The binder covers a broad surface of an RNA 2',3'-cyclic phosphodiesterase from Actinomycetes, where strands present aromatic and polar side chains amid many arginines, with more arginines on the surrounding loops. The design is a helical minibinder of 63 residues. All structures and outcomes here are model predictions, and none comes from an experiment.

Target sequence: MRVFAALTPPATAIDHLEHALLGVRRDDVEWRWVLPDRWHLTLAFYGEVSEFTADRVALRLERVAGRQAPLQLCFAGVGAFDRPSRARVIWAGVRTIADDGSLARLADRCRAAGRRAGVTMPQTDRGFRAHLTLARARTNPVDARGFLAALAGYTGPVWTATHLQLIRSFLGPVPRYETLGSWPLSDGAS

Starting binder: DYRALSNEEQLRLVDEFYDDDPDDFDERLRRYFASQGLSPEEIDDFVEQATEYLEMNGFFSYR

Here is the predicted structure of the unmutated complex.
Amino acid sequence: MRVFAALTPPATAIDHLEHALLGVRRDDVEWRWVLPDRWHLTLAFYGEVSEFTADRVALRLERVAGRQAPLQLCFAGVGAFDRPSRARVIWAGVRTIADDGSLARLADRCRAAGRRAGVTMPQTDRGFRAHLTLARARTNPVDARGFLAALAGYTGPVWTATHLQLIRSFLGPVPRYETLGSWPLSDGAS
Amino acid sequence: DYRALSNEEQLRLVDEFYDDDPDDFDERLRRYFASQGLSPEEIDDFVEQATEYLEMNGFFSYR
Repeated sequence: MRVFAALTPPATAIDHLEHALLGVRRDDVEWRWVLPDRWHLTLAFYGEVSEFTADRVALRLERVAGRQAPLQLCFAGVGAFDRPSRARVIWAGVRTIADDGSLARLADRCRAAGRRAGVTMPQTDRGFRAHLTLARARTNPVDARGFLAALAGYTGPVWTATHLQLIRSFLGPVPRYETLGSWPLSDGAS
Repeated sequence: DYRALSNEEQLRLVDEFYDDDPDDFDERLRRYFASQGLSPEEIDDFVEQATEYLEMNGFFSYR
């Protein structure tokens, strides 16, 4: 099964961002848009794992969630990978309100949980860039500069990430997601 | 055969395609998957999976 760890935005944050996109969305010819009910902030991608390994990951993510206070986040700006003139991915930026690196540290702990559960994780010097994927190019990279300019000043409402989730994705033209586990974020206040 | 590779071997292949030339890795992956006899639907799925893996692990950067 293909699994990843994520935070899921609430409906208020989703609706605000979706409304902003209505004024700027183009034809779907070049872009495959992610459906809003599939929007998520990925913290760690574990890839294809056995059910046994997924269960081990879930146990460790529960512990990770128990050591992290809920996070106050907002969507902030838009971007493109790997570059605006030839983009493969367009995304909304995600920031912590406190701007304290806590989101990146949570992502590091989710990656470590995968490694300790026996998942082969890339050892990378590359930084974590918090983002929510909006669309992926269907075939060739797309010039996204117009889209980026139209939403350059976008700032969404503050929302609270309250749960860490382990999600299974299913391959296909329209991805289907199944939540394997969901744990409240708590900094051990017991 | 790509389908016979372990998850680790598949991810290493994706790493190599990207690091060899970031500008056309996805086109080269599509050609590779076609040479392995994958259907157009399988190719789309695996290229999307490779892109998501690269995205989530910080491979993409501004240039």

At the start, the binder's third helix lies across target F45, F81, H131 and R136, its second helix meets target R88, and its first reaches target E48 and T120. Each trial alters the current lead, the best design so far.

## Trial 1: Y62P

Binder Y62, in the C-terminal tail, rests against target R129. Given Y62P, the model expects essentially unaltered binding, and the lead stays. Proline only grazes target D82 and R129, suggesting that the tyrosine ring contributes little.

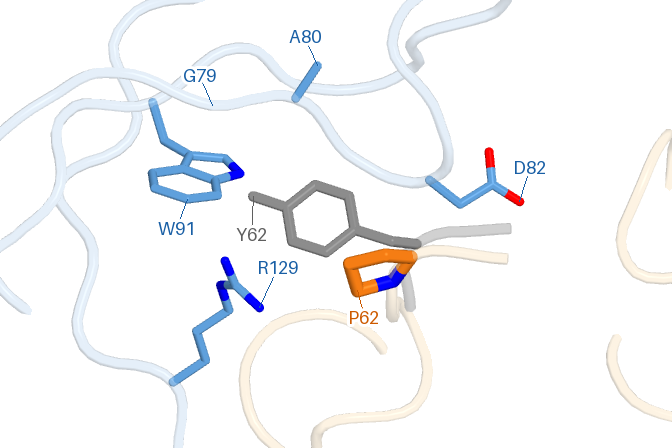
Y62P near target D82, W91 and R129, with the old side chain gray, the new one orange and target residues blue. The close-ups each come from a single predicted structure, whose polar contacts are dashed; the text counts only contacts that most of the models share.

## Trial 2: N57I/G58P

Binder N57 ends the third helix, hydrogen-bonding to target R111 and touching P122, while binder G58 brushes target R126 and G127. The predicted effect of N57I/G58P on binding is detrimental, so the pair is dropped. The model cannot place this variant reliably. A lost hydrogen bond or a stiffened helix exit could be responsible.

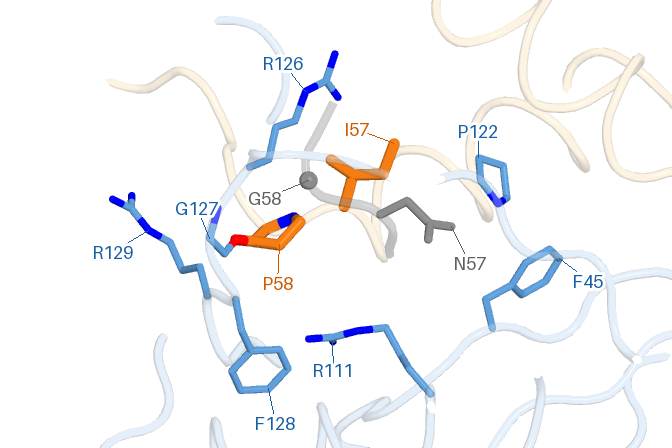
N57I/G58P near target R111, P122, R126 and G127.

## Trial 3: M56F

Binder M56, on the third helix, lies against target T42 and F45. Relative to the current lead, M56F is predicted to make a far better binder, and it is kept. Phenylalanine retains both contacts and adds target H131, probably because a rigid ring fills this partly aromatic site more fully. Elsewhere, binder Y18 gains a hydrogen bond to target D82.

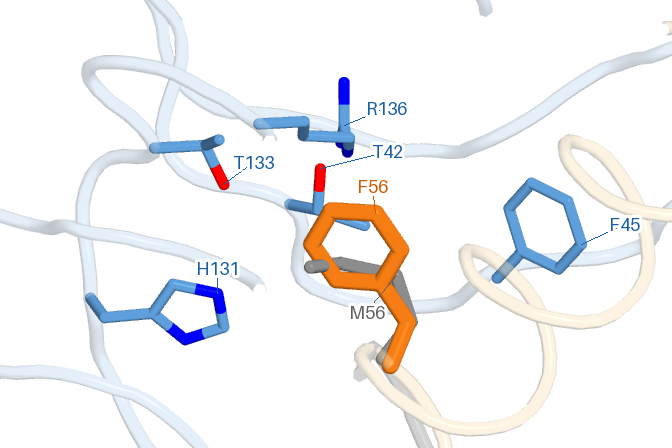
M56F beside target T42, F45 and H131.

## Trial 4: A4V

Binder A4, in the N-terminal loop, has no consistent contact. Benchmarked against the current lead, the A4V variant ranks higher for predicted binding and replaces it. Valine nestles against target R2, E48 and L171, and binder Y2 settles onto target L171, G172 and P173. At this stage the added bulk may help seat the loop, though some contacts elsewhere disappear.

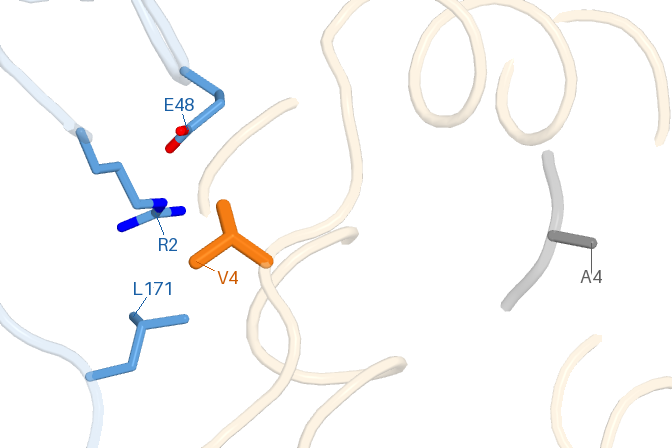
A4V near target R2, E48 and L171, with the old binder laid onto the new pose.

## Trial 5: Y62W

Binder Y62 still leans on target R129. In the model, the Y62W variant looks like neither a better nor a worse binder than the current lead, which stays. Tryptophan also reaches target F81 and W91, but the broader contact brings no evident benefit.

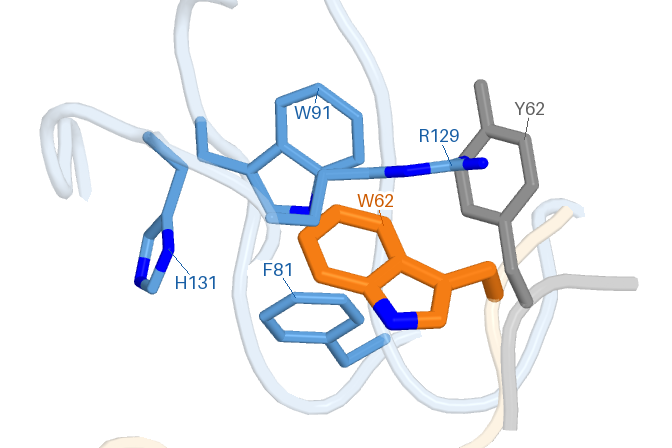
Y62W beside target F81, W91 and R129.

## Trial 6: Q49S

Binder Q49, on the third helix, now touches target L171. Given Q49S, the model expects diminished binding, so glutamine remains. Serine hydrogen-bonds to target R2, but binder Y2 loses its hold on target L171, G172 and P173. The longer glutamine may support that neighboring patch.

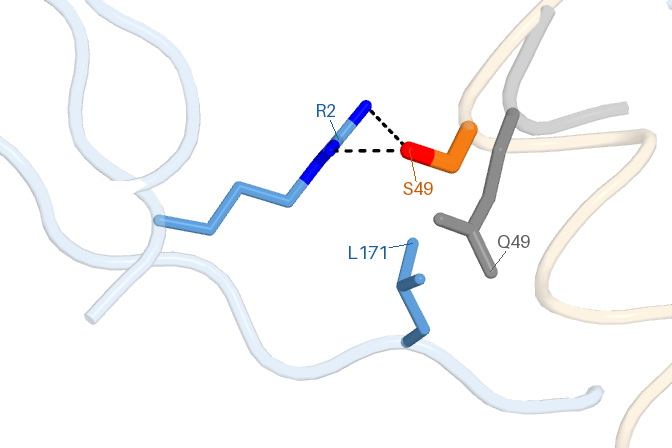
Q49S near target R2 and L171.

## Trial 7: T51I/Y62P

Binder T51, on the third helix, meets target R88, and binder Y62 meets target R129. The computed effect of T51I/Y62P on binding is favorable, and both changes carry forward. Isoleucine stays against target R88, proline skims target R126 and R129, and the backbone of binder S61 gains a hydrogen bond to target R126. Y62P alone was neutral, which hints at the isoleucine, but that comparison used an earlier lead.

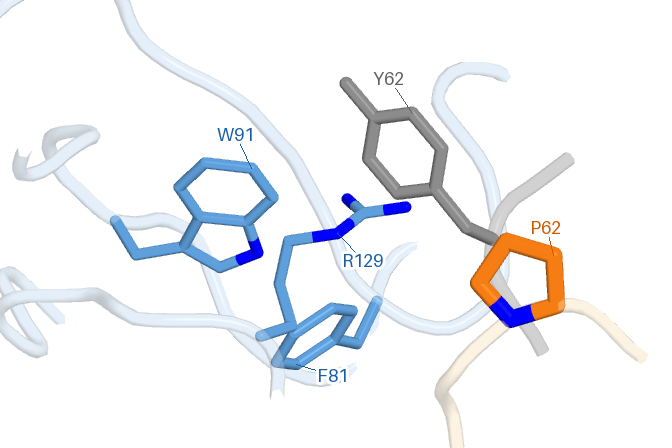
Y62P near target F81, W91 and R129.

## Trial 8: D26A/F60V/S61K

Binder D26 forms a salt bridge with target R88, binder F60 covers target F81, D82 and R88, and binder S61 hydrogen-bonds to target R126 and G127. Relative to the current lead, D26A/F60V/S61K makes a poorer predicted binder and is discarded. Valine touches target F81 and bonds to R129 through its backbone, while alanine and lysine make only glancing contact. Binder P22 and D23 also lose backbone hydrogen bonds. These losses may add up, but no single change can be blamed.

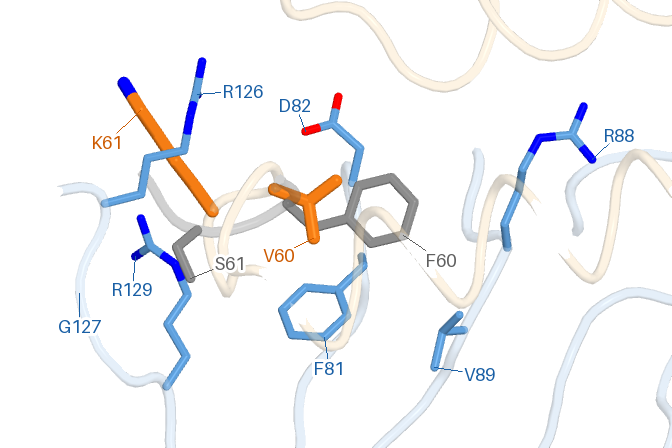
F60V/S61K near target F81, D82, R88 and R129.

## Trial 9: P22L/D23N/F60L

On the second helix, the backbone of binder P22 bonds to target R88, and binder D23 pairs with target R83. Binder F60 lies on target F81, D82 and R88. Benchmarked against the current lead, P22L/D23N/F60L ranks higher for predicted binding and is adopted.

Binder L22 now covers target F81, D82 and R88, while binder L60 keeps target F81. Binder N23 hydrogen-bonds to target R88 and the R86 backbone. L22 seems to take over the phenylalanine's role, although the changes are not tested separately.

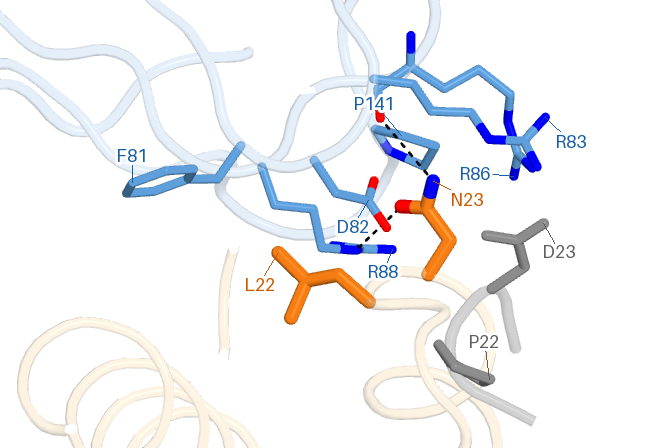
P22L/D23N near target F81, D82, R86 and R88.

## Trial 10: D21N/E55Y

Binder D21 sits in a loop near the like-charged target D82. Binder E55, on the third helix, touches target F81, hydrogen-bonds to H131 and T133, and forms a salt bridge with R136. In the model, D21N/E55Y looks like a far worse binder than the current lead and is dropped. No dependable structure emerges, but disruption of the glutamate's polar network is a plausible cause.

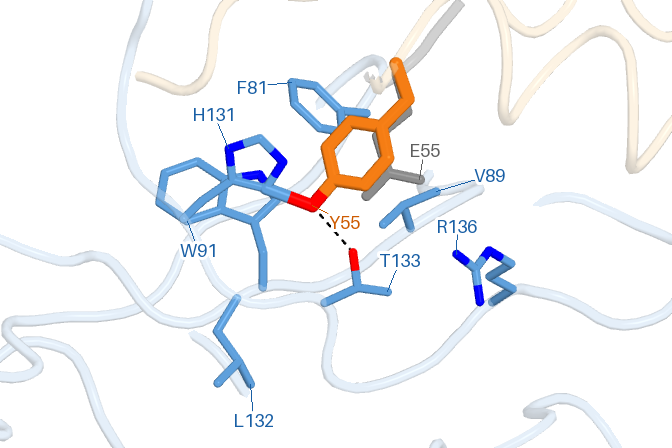
E55Y among target F81, H131, T133 and R136.

## Trial 11: D26A/D45S/S61K

Binder D26 pairs with target R88, binder D45 has no lasting contact, and binder S61 now hydrogen-bonds to target R129. Given D26A/D45S/S61K, the model expects improved binding, making this the current lead. Alanine rests on target R88, serine stays clear, lysine makes only faint contact, and binder R30 gains target T139. These contacts do not readily explain the gain. D26A and S61K also appeared in trial 8, so the accompanying residues seem to matter.

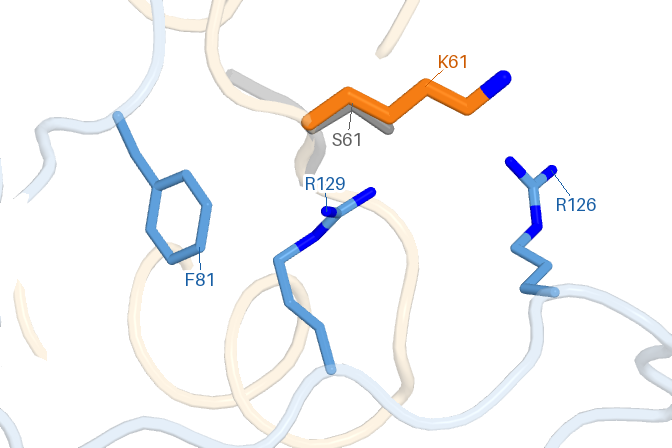
S61K near target F81, R126 and R129.

## Trial 12: D1A/K61E

Binder D1 forms a salt bridge with target R176, and binder K61 grazes target F81, D82 and R129. The predicted effect of D1A/K61E on binding is neutral, and neither change is kept. The bridge disappears, and glutamate is as loosely engaged as lysine. Both positions may be too peripheral to matter much, or their effects may cancel.

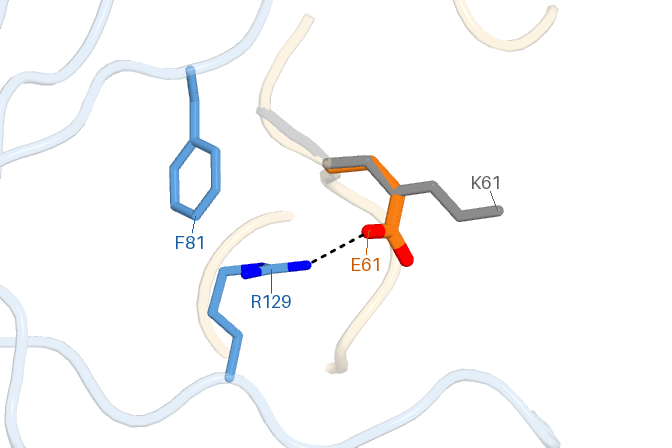
K61E near target F81 and R129.

## Trial 13: E55R

Binder E55 bonds with target H131, T133 and R136. Relative to the current lead, E55R makes a far poorer binder in the model and is rejected. Arginine still touches target F81, but loses those bonds and puts a positive charge beside target R136. Attraction probably turns into repulsion.

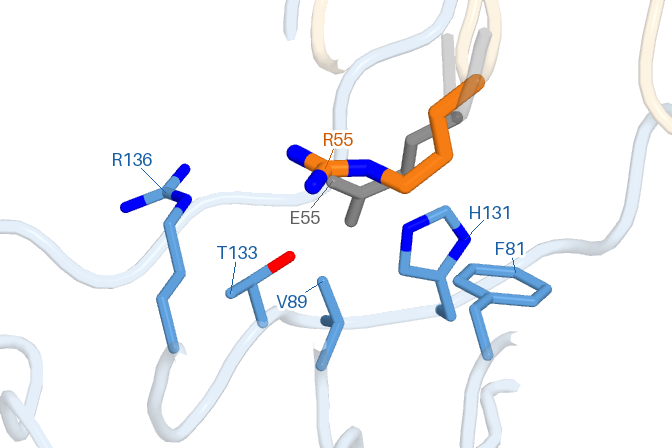
E55R among target F81, H131, T133 and R136.

## Trial 14: R3N

Binder R3, in the N-terminal loop, only brushes target L171. Benchmarked against the current lead, R3N ranks about equally for predicted binding, so the lead stays. Asparagine makes the same faint contact, suggesting that this side chain does little at the interface.

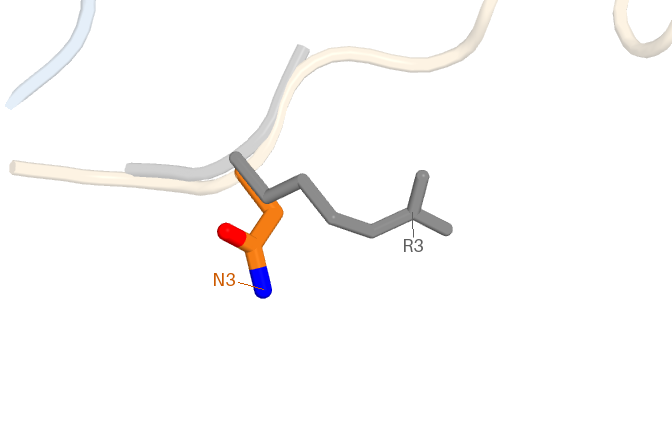
R3N, with no target residue close enough to be drawn.

## Trial 15: E52N/E55Q/F59Y

Binder E52 forms salt bridges with target R2 and R136, binder E55 also pairs with R136, and binder F59 lies on target P122 and R126. In the model, E52N/E55Q/F59Y looks like a far worse binder than the current lead and is set aside. Both amides hydrogen-bond to target R136, and glutamine keeps the bonds to target H131 and T133, but the salt bridges are gone. Lost charge is a likely cause, though tyrosine also gives up target P122.

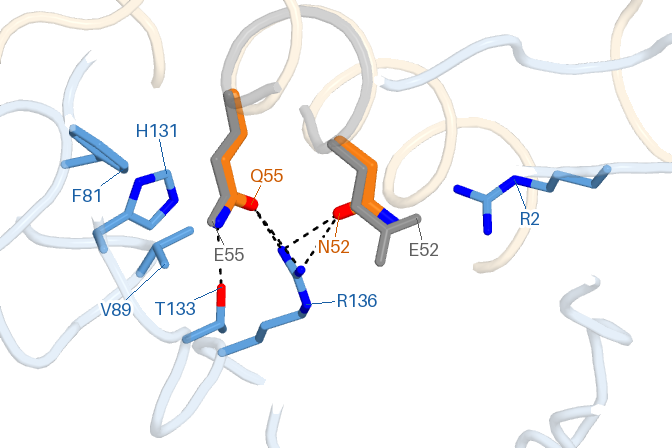
E52N/E55Q near target R2, H131, T133 and R136.

## Trial 16: E55L

Alongside its polar bonds, binder E55 presses against target F81 and H131. Given E55L, the model expects diminished binding, so glutamate stays. Leucine preserves that packing but makes neither the hydrogen bonds nor the salt bridge. Filling the space is apparently only part of the job.

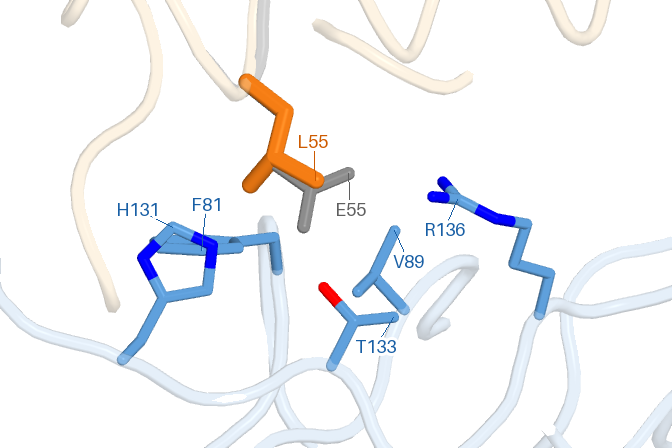
E55L among target F81, H131, T133 and R136.

## Trial 17: E48K/E55Y/R63S

Binder E48 and E55 pair with target R32 and R136, respectively, while binder R63 lies along target D82 and R83. The predicted effect of E48K/E55Y/R63S on binding is strongly detrimental, and the lead is unchanged. Lysine scarcely reaches target R138, tyrosine touches target F81 and V89 and hydrogen-bonds to R136, and serine shifts to target A80 and P84. Losing both salt bridges probably hurts, though the individual effects are unresolved.

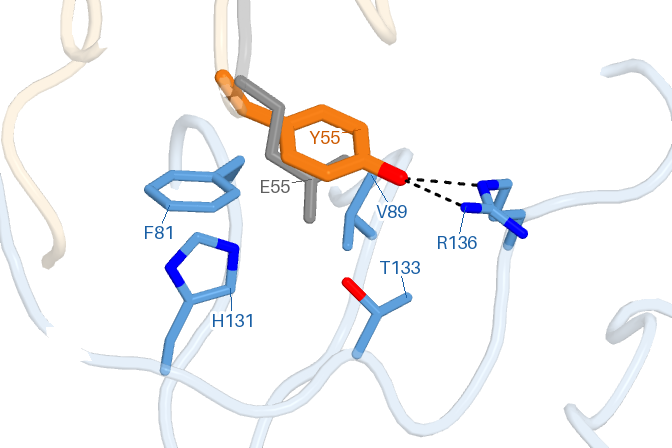
E55Y beside target F81, V89 and R136.

## Trial 18: V4A

Binder V4 sits against target R2, E48 and L171. Relative to the current lead, V4A is predicted to make an equivalent binder, so valine stays. Alanine keeps only target E48, while binder D20 and N57 gain polar contacts with target R126 and R111, respectively. Those contacts may compensate, or the changes adopted since trial 4 may have made valine dispensable.

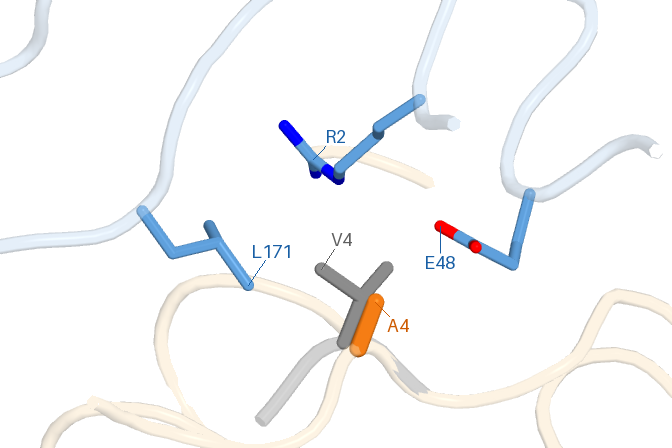
V4A near target R2, E48 and L171.

## The final design

The best design is the lead from trial 11, which carries A4V/P22L/D23N/D26A/D45S/T51I/M56F/F60L/S61K/Y62P. Its predicted binding is far better than that of the starting binder, and the model is confident in its interface.

Final binder: DYRVLSNEEQLRLVDEFYDDDLNDFAERLRRYFASQGLSPEEIDSFVEQAIEYLEFNGFLKPR

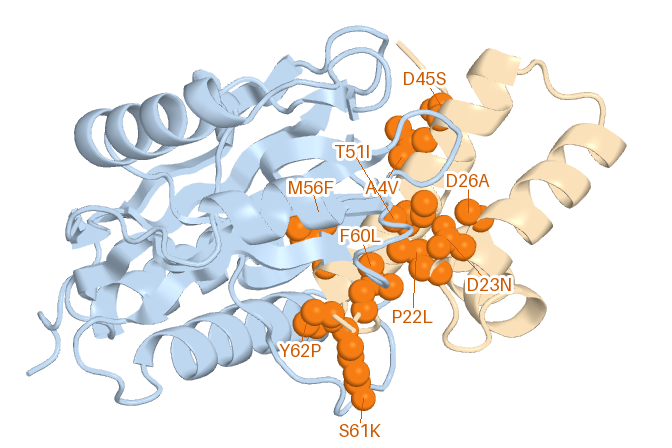
The final complex, with the target pale blue, the binder pale orange and the side chains that differ from the start as orange spheres.

## What this target wants

The predictions favor an acid next to an aromatic ring on the binder's third helix. Binder E55 engages target H131, T133 and R136, and every variant replacing it fares worse. Binder F56 fits against target T42, F45 and H131, and gives the largest predicted gain from a single change. Binder E48 and E52 add salt bridges to target R32, R2 and R136, though neither is tested alone.

Around this core, the favored design places binder L22 and L60 on target F81 and the polar binder N23 by target R86 and R88, an arrangement supported only as a group. Near target L171, the model prefers glutamine to serine at binder position 49, while the benefit of valine at position 4 depends on context. Binder positions 1, 3, 61 and 62 appear tolerant.

The predictions argue against neutralizing or reversing the charge that faces target R136, and against combining isoleucine and proline at binder positions 57 and 58. Above all, they favor keeping glutamate at 55 and phenylalanine at 56.